Mutational analysis of a minibinder against a DUF7668 domain

The target is a DUF7668 domain-containing protein from Thermomonosporaceae.

Target sequence: MLPEEGVNAVRVVVALLVRGDYEELETLTEGRRLSASDMAAALAGHDLLSPPEEAFGELEVTGAEQVSAGGRAFHVAFPLWTARDGRSALTLRLTVTEIMAGVWAADLDGIGP

Starting binder sequence: MWEKIKKAFKEKAKSRPARILYILFVNDEVLGFFSKEQLRRIVKEVIKEYGDEPLRELLRELKEALEDDEELREDYRPLLEVLREFLR

Structure prediction before any mutation:
């Protein structure tokens, strides 16, 4: 089960995407899989909204693994919210990793249907 | 002023804890997703990796940026308290 600290790492990514802070997200993740231009291209034509808070309680954990140094990692899918659709088919896919005890960080694996 | 903080820290921030701390220095909106205990663990690790001098410089720049903005200073209060715990 992904702990709340891991869900908060998802909240960080979503907040930055909604703000359009793609360069900051690229810095946070070192552009692993998605660069700032990849994020901009994937979100082009969409007007992202901050999701309702209950949406984060319903994020989908699609896999789990142990990483080096005994940390845990979870694969997560989170539907993005847009002005046109509300809860949309545009899905944020993340790997959320415990980088030290109680501290979690997310990497962007993809954005798309 | 935020550009100065970005330049000084971004070029040195290679580890995940350092990259997180960098984002917190430039983005108050996501700061609330971290508890003070998480902030302590992040700051301690960054000091272990880089020593305390880069953070003293960033703290000085942050204090200057917040000097005339009470609302923004309140947003950063947890991070400021944690930094002071480690930096004297």
């Amino acid at each position: 089960m992904l702990p709340e600290e891991g869900v908060n790492a998802v909240r960080v990514v979503v907040a930055l995407l909604v703000r359009g802070d793609y360069e900051e997200l690229e810095t946070l993740t070192e552009g692993r899989r998605l660069s700032a231009s990849d994020m901009a291209a994937a979100l082009a034509g969409h007007d992202l909204l901050s999701p309702p808070e209950e949406a984060f309680g319903e994020l989908e954990v699609t896999g789990a693994e142990q990483v080096s140094a005994g940390g845990r990692a979870f694969h997560v899918a989170f539907p993005l919210w847009t002005a046109r659709d509300g809860r949309s088919a545009l899905t944020l896919r993340l790997t959320v990793t415990e980088i030290m005890a109680g501290v979690w960080a997310a990497d962007l694996d993809g954005i798309g249907p | 002023m935020w550009e100065k903080i970005k330049k000084a820290f971004k070029e040195k921030a290679k580890s995940r804890p350092a990259r997180i701390l960098y984002i917190l220095f430039v983005n108050d909106e996501v700061l609330g997703f971290f508890s003070k205990e998480q902030l302590r663990r992040i700051v301690k690790e960054v000091i272990k990796e880089y020593g305390d001098e880069p953070l003293r410089e960033l703290l000085r720049e942050l204090k200057e940026a917040l000097e005339d903005d009470e609302e923004l200073r309140e947003d950063y209060r947890p991070l400021l308290e944690v930094l002071r715990e480690f930096l004297r």

All structures and outcomes described here are computed, and none comes from a measurement.

Variant 1 introduces p.Pro17Ile, p.Ile23Leu, p.Val30Phe and p.Phe34Leu into the starting binder. There, Pro17 touches target Met100, Ile23 touches target Glu24 and Leu28, Val30 lies against target Val12 and Leu16, and Phe34 meets the same valine. Predicted binding is greatly reduced. Ile17 and Phe30 additionally reach target Ile99 and Ala15, respectively, but Leu34 makes no lasting contact and binder Gln38 no longer rests on target Val103. Redistributing hydrophobic bulk may spoil the fit. The starting design remains the current lead.

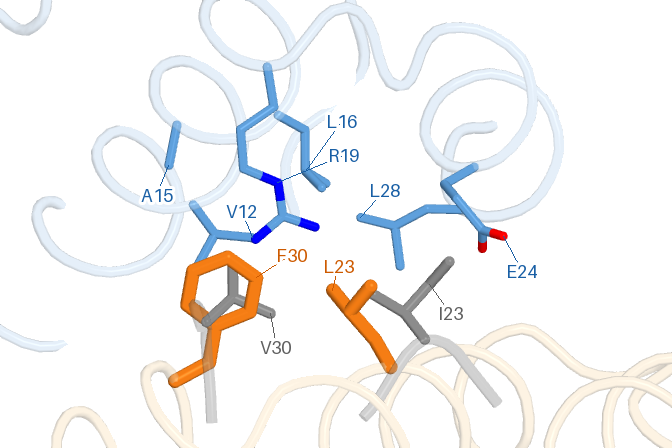
Mutations p.Val30Phe and p.Ile23Leu near target Val12, Ala15, Leu16 and Leu28, with old side chains gray, new ones orange and target residues blue. These views use one predicted model apiece and draw its polar contacts as dashes; the text follows the consensus of the predictions, so the two can differ.

Variant 2 combines p.Ile23Val, p.Phe33Tyr, p.Pro54Leu and p.Phe86Ala. Ile23, in helix 2, contacts target Glu24 and Leu28, while Phe33, in helix 3, covers target Asn8, Arg11 and Val12 and hydrogen-bonds to that asparagine through its backbone. Pro54 and Phe86 have no stable target partner. The set is predicted to improve binding and becomes the current lead. Val23 and Tyr33 keep their predecessors' partners and the other sites remain unengaged, so the contacts neither explain the gain nor single out a mutation.

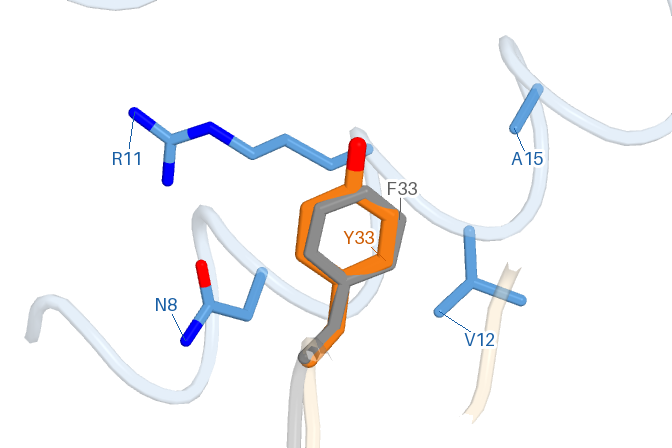
Mutation p.Phe33Tyr beside target Asn8, Arg11, Val12 and Ala15.

Variant 3 carries p.Arg19Lys, p.Val23Pro, p.Glu29Val and p.Tyr33Leu. Binder Arg19 hydrogen-bonds to the backbone of target Thr27 and forms a salt bridge with target Glu30, and binder Glu29 pairs with the target's own Arg19. Val23 and Tyr33 sit as just described. These mutations are predicted to impair binding severely. The binder cannot be placed reliably, possibly because proline, lacking a backbone amide hydrogen, disrupts helix 2.

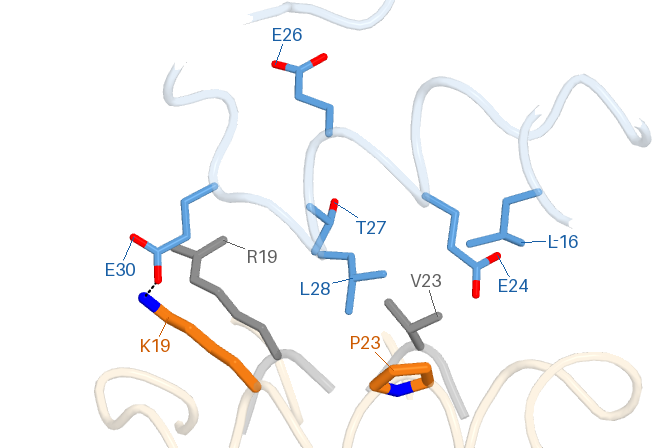
Mutations p.Arg19Lys and p.Val23Pro near target Glu24, Thr27, Leu28 and Glu30.

Variant 4 pairs p.Arg16Lys with p.Arg19Ile. Arg16 forms a salt bridge with target Asp107, bonds to the backbone of target Leu28 and lies across target Ile99 and Ala105; binder Arg19 holds target Thr27 and Glu30. Predicted binding is reduced. Lys16 preserves those interactions and also pairs with target Glu30, but Ile19 offers only packing, and binder Ile20 leaves target Leu28. The missing polar bonds at position 19 are a plausible cause.

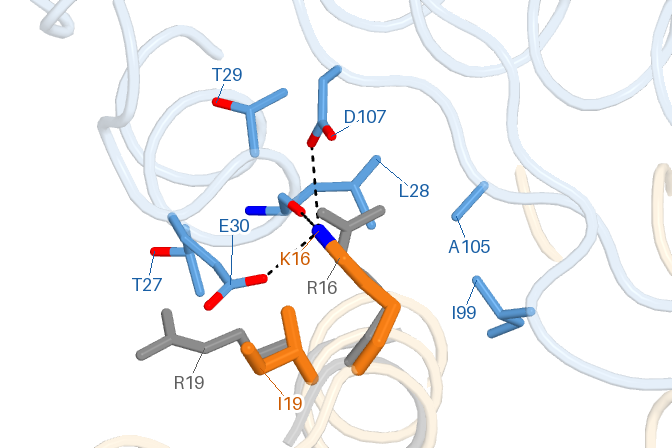
Mutations p.Arg16Lys and p.Arg19Ile with target Thr27, Leu28, Glu30 and Asp107.

Variant 5 comprises p.Ile20Met, p.Val23Leu, p.Tyr33Val and p.Arg41Thr. Ile20 and Val23 share target Leu28, Tyr33 spans target Asn8, Arg11 and Val12, and Arg41, in helix 4, bonds to the backbone of target Ala101. The combination is predicted to be very harmful. Met20 switches to target Ile99 and Val103, Val33 misses target Arg11, and Thr41 lacks the backbone bond. The shorter side chains at 33 and 41 may have too little reach.

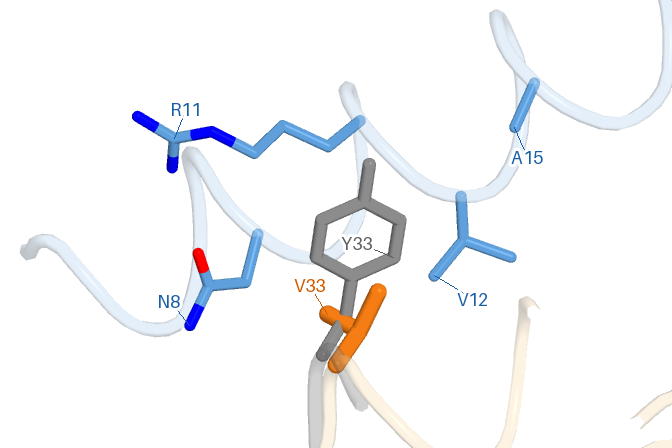
Mutation p.Tyr33Val facing target Asn8, Arg11 and Val12.

Variant 6 contains p.Pro17Glu, p.Val23Ala, p.Arg41Asn and p.Ile42Phe. Pro17 rests on target Met100, Val23 on target Glu24 and Leu28, and both Arg41 and Ile42 on target Val103. Predicted binding falls sharply, and no dependable bound arrangement emerges. Placing a charge beside methionine while resizing nonpolar side chains could disrupt the packing.

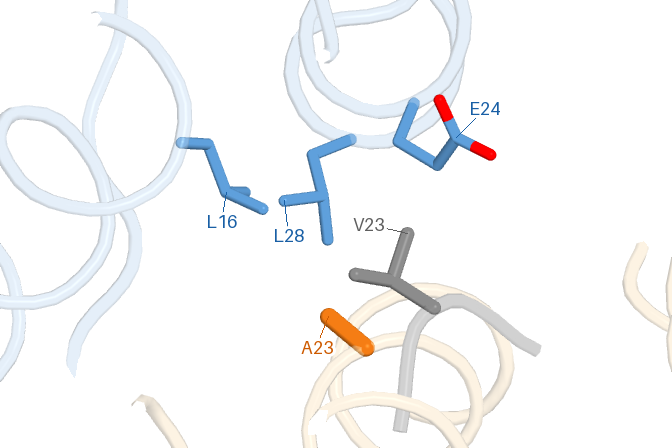
Mutation p.Val23Ala near target Leu16, Glu24 and Leu28.

Variant 7 introduces p.Asn27Met, p.Arg41Gln, p.Ile42Lys and p.Glu45Trp. The loop residue Asn27 hydrogen-bonds to target Asp21, Arg41 and Ile42 meet target Val103, and Glu45 meets target Met100. Together they are predicted to impair binding strongly. The binder shifts, bringing Met27 to target Asn8 and Val12, while Gln41 disengages and Lys42 only grazes the surface. A charge at the formerly hydrophobic position 42 may encourage this displacement.

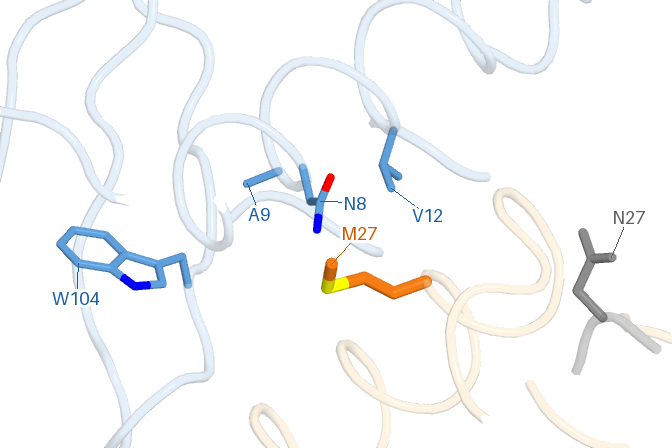
Mutation p.Asn27Met near target Asn8 and Val12, with the old binder superposed on the new pose.

Variant 8 combines p.Arg16Phe, p.Gln38Thr, p.Ile42Trp and p.Glu45Gln. Arg16 pairs with target Asp107, Gln38 bonds to the backbone of target Gly102, and Ile42 and Glu45 touch target Val103 and Met100, respectively. Predicted binding is much reduced, and the binder's position is uncertain. Phenylalanine cannot form the salt bridge and tryptophan may crowd its site, so either could contribute.

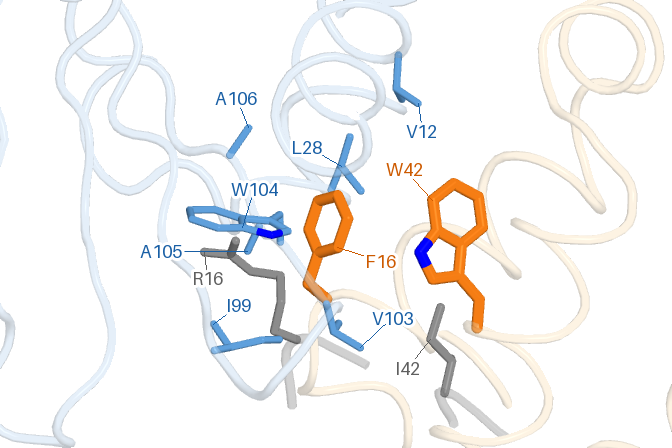
Mutations p.Arg16Phe and p.Ile42Trp with target Leu28, Ile99, Val103 and Ala105.

Variant 9 carries p.Arg16His, p.Arg19Asn, p.Gln38Tyr and p.Arg41Met. The original residues hydrogen-bond to the target backbone at Leu28, Thr27, Gly102 and Ala101, respectively. The replacements are predicted to be highly harmful. Asn19 still hydrogen-bonds, to target Thr27 and Glu30, but His16, Tyr38 and Met41 merely pack. Surface contact probably cannot compensate for the lost backbone bonds and salt bridges.

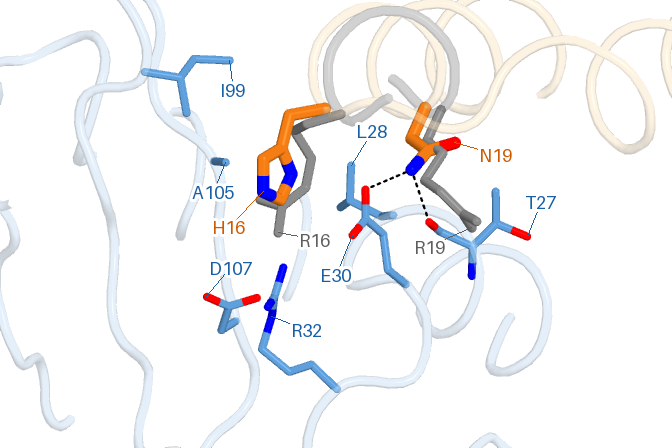
Mutations p.Arg16His and p.Arg19Asn beside target Thr27, Glu30, Ile99 and Asp107.

Variant 10 makes p.Pro17Tyr and p.Ile20Ala, at helix 2 positions that touch target Met100 and Leu28, respectively. A large reduction in binding is predicted. No trustworthy complex is obtained, so the cause is unclear, although alanine may leave a gap where isoleucine met the target leucine.

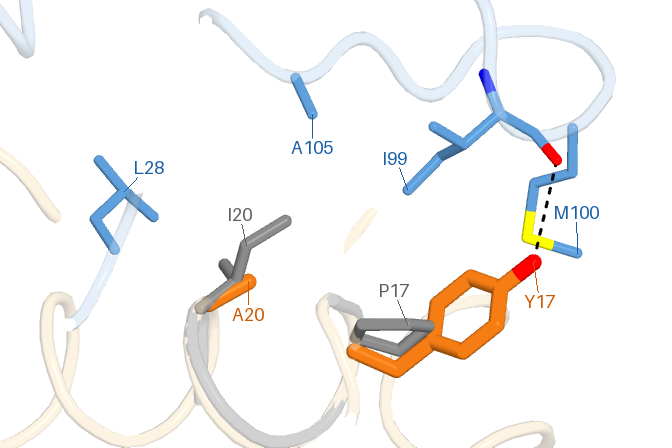
Mutations p.Pro17Tyr and p.Ile20Ala near target Leu28, Ile99 and Met100.

Variant 11 pairs p.Met1Ser with p.Glu29His. Met1 has no persistent target contact, whereas Glu29 lies against target Arg19 and forms a salt bridge with it. Predicted binding is improved, and both mutations join the current lead. His29 retains the packing without the salt bridge, and binder Asn27 trades its bond to target Asp21 for contact with target Leu16. The ion pair thus appears dispensable, perhaps because water competes for it, but neither mutation is tested alone.

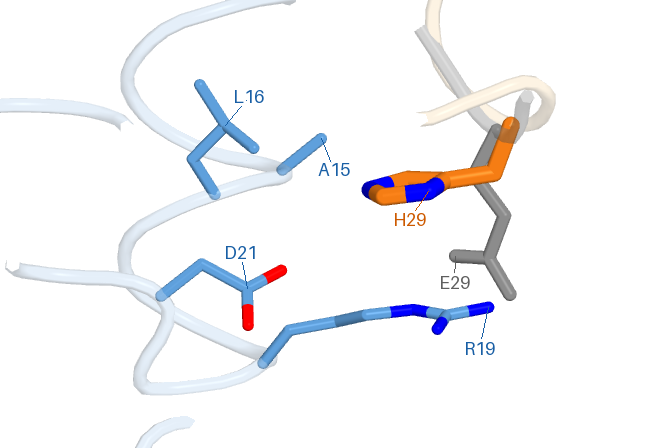
Mutation p.Glu29His beside target Leu16, Arg19 and Asp21.

Variant 12 introduces p.Asn27Val and p.Arg41Lys. Asn27 now touches target Leu16, and Arg41 bonds to the backbone of target Ala101 while resting on target Val103. The pair is predicted to impair binding greatly, leaving no well-defined placement. Branched valine may suit the loop poorly, and lysine may not reproduce arginine's hydrogen-bonding geometry despite its equal charge.

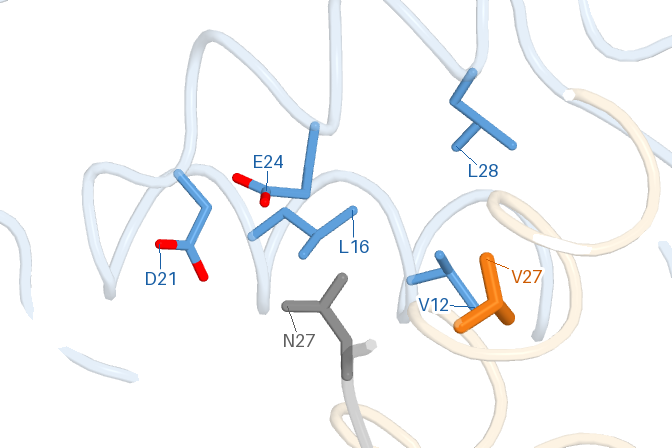
Mutation p.Asn27Val near target Leu16, Asp21 and Glu24, with the variant superposed on the earlier design's pose.

Variant 13 consists of p.Phe34Lys and p.Gln38Asn. Phe34, in a loop, contacts target Val12, and Gln38 engages target Gly102 and Val103. Predicted binding is severely reduced. Neither new residue holds the target, the binder moves, and its Arg16 separates from target Asp107. Lysine is probably a poor partner for valine, and asparagine may be too short for the backbone bond.

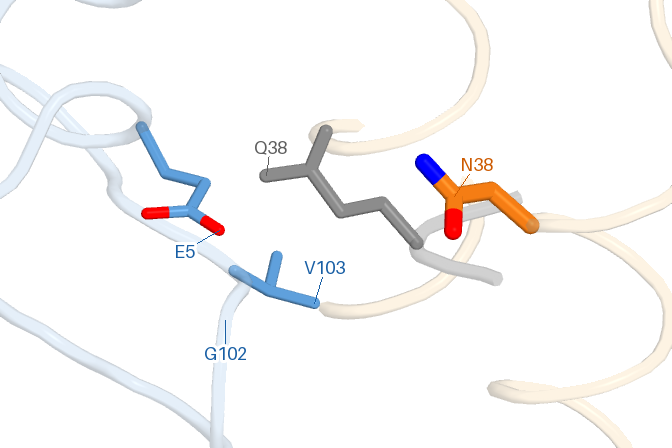
Mutation p.Gln38Asn with target Glu5, Gly102 and Val103.

Variant 14 combines p.Ile20Arg, p.Phe34Leu, p.Gln38Arg and p.Glu45Lys, whose original residues contact target Leu28, Val12, Val103 and Met100, respectively. This set is predicted to be very harmful. The model yields no convincing complex, possibly because it puts positive charges against largely nonpolar partners.

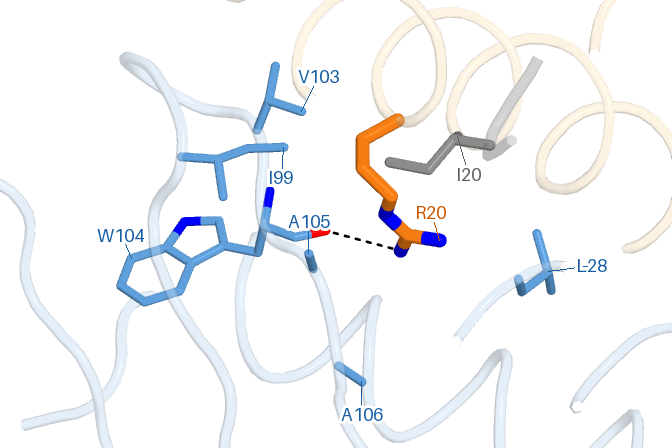
Mutation p.Ile20Arg among target Leu28, Ile99, Val103 and Ala105.

Variant 15 makes p.Arg77Lys and p.Pro78Val in helix 6, where neither residue consistently touches the target. Predicted binding is essentially unchanged. The replacements also stay clear of the target, which likely explains their neutrality, and they are not carried forward.

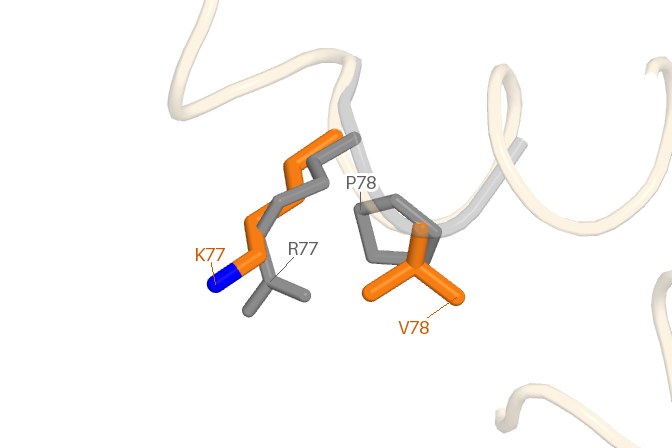
Mutations p.Arg77Lys and p.Pro78Val, with no target residue near enough to show.

Variant 16 pairs p.Arg19Asp with p.Gln38Leu. Binder Arg19 engages target Thr27 and Glu30, and Gln38 bonds to the backbone of target Gly102. The mutations are predicted to impair binding. Asp19 sits near the like-charged target Glu30, and Leu38 touches target Gly102 without bonding to it. Repulsion and lost hydrogen bonds probably both contribute.

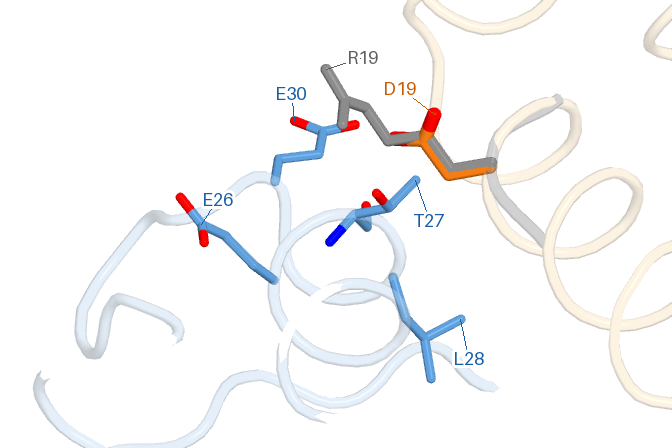
Mutation p.Arg19Asp beside target Glu26, Thr27 and Glu30.

Variant 17 carries p.Arg16Tyr, p.Arg19Val, p.Ile20Leu and p.Val30Thr. The arginines pair with target Asp107 and Glu30, Ile20 meets target Leu28, and Val30 meets target Val12 and Leu16. Predicted binding drops steeply. Tyr16, Val19 and Leu20 all touch target Leu28, but the salt bridges vanish and Thr30 loses target Leu16. Packing again seems an inadequate substitute for the arginines' polar bonds.

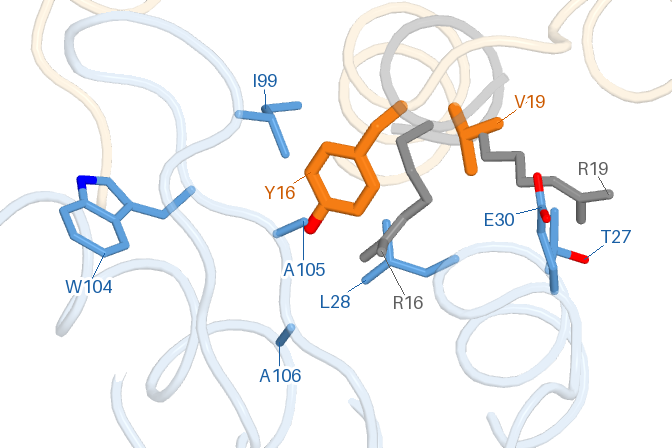
Mutations p.Arg16Tyr and p.Arg19Val near target Thr27, Leu28, Glu30 and Ile99.

Variant 18 comprises p.Asn27Ser, p.His29Ala, p.Arg41Lys and p.Asp68Ser. Asn27 contacts target Leu16, His29 contacts target Arg19, Arg41 engages target Ala101 and Val103, and Asp68 has no regular target partner. The predicted effect is very harmful. In a shifted complex, Ser27 just brushes target Val12, Ala29 and Lys41 lose their hold, and binder Arg16 leaves target Asp107. As in variant 12, positions 27 and 41 change together, so their roles cannot be separated.

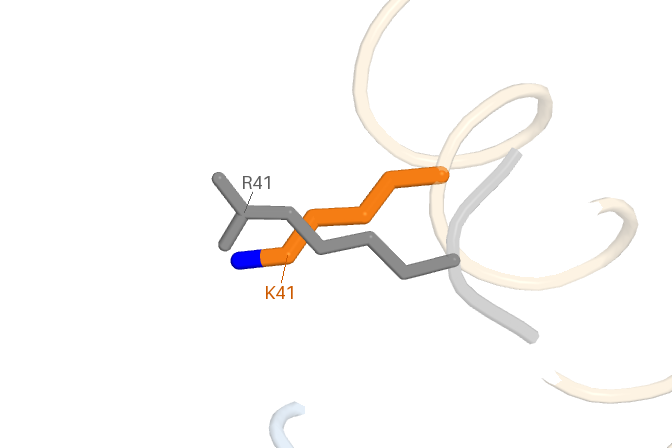
Mutation p.Arg41Lys, with the old binder superposed on the new pose and no target residue near enough to show.

The best design overall is variant 11, which carries p.Met1Ser, p.Ile23Val, p.Glu29His, p.Phe33Tyr, p.Pro54Leu and p.Phe86Ala. Its predicted binding is greatly improved over the start, and its interface is modelled with confidence.

Final binder sequence: SWEKIKKAFKEKAKSRPARILYVLFVNDHVLGYFSKEQLRRIVKEVIKEYGDELLRELLRELKEALEDDEELREDYRPLLEVLREALR

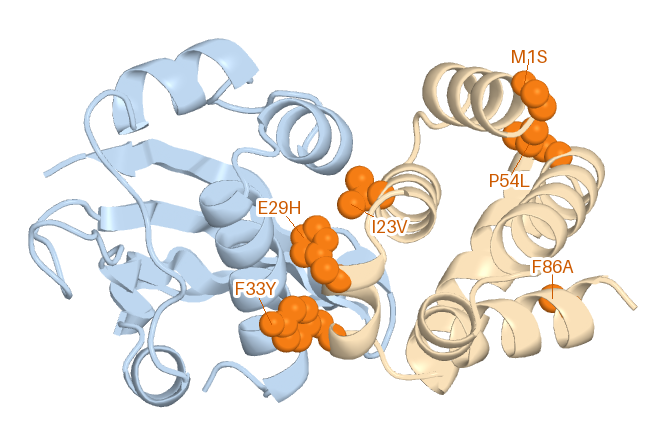
The final complex, with the target pale blue, the binder pale orange and side chains that differ from the start as orange spheres.

Against this target, the predictions favor fitted hydrophobic contacts combined with long polar side chains that reach the target backbone. Because mutations always come in groups, each positional preference is an inference. In binder helix 2, arginine is favored at 16 and 19, where it pairs with target Asp107 and Glu30 and also donates backbone hydrogen bonds. Nearby, Pro17 meets target Met100, the unvaried Tyr22 meets target Thr27, and the aliphatic Ile20 and Val23 cover target Leu28.

Along the target helix bearing Val12 and Leu16, the predictions favor binder Asn27, a compact Val30, and aromatic rings at 33 and 34, with histidine at 29 serving in place of a salt bridge. In binder helix 4, Gln38 and Arg41 supply bonds to the backbone of target Gly102 and Ala101, supported by Ile42 on target Val103 and Glu45 on target Met100. The predictions disfavor sets that replace the interface arginines, even with lysine, remove the glutamine at 38, add charge or bulk at 17, 20 or 42, or give up the ring at 34.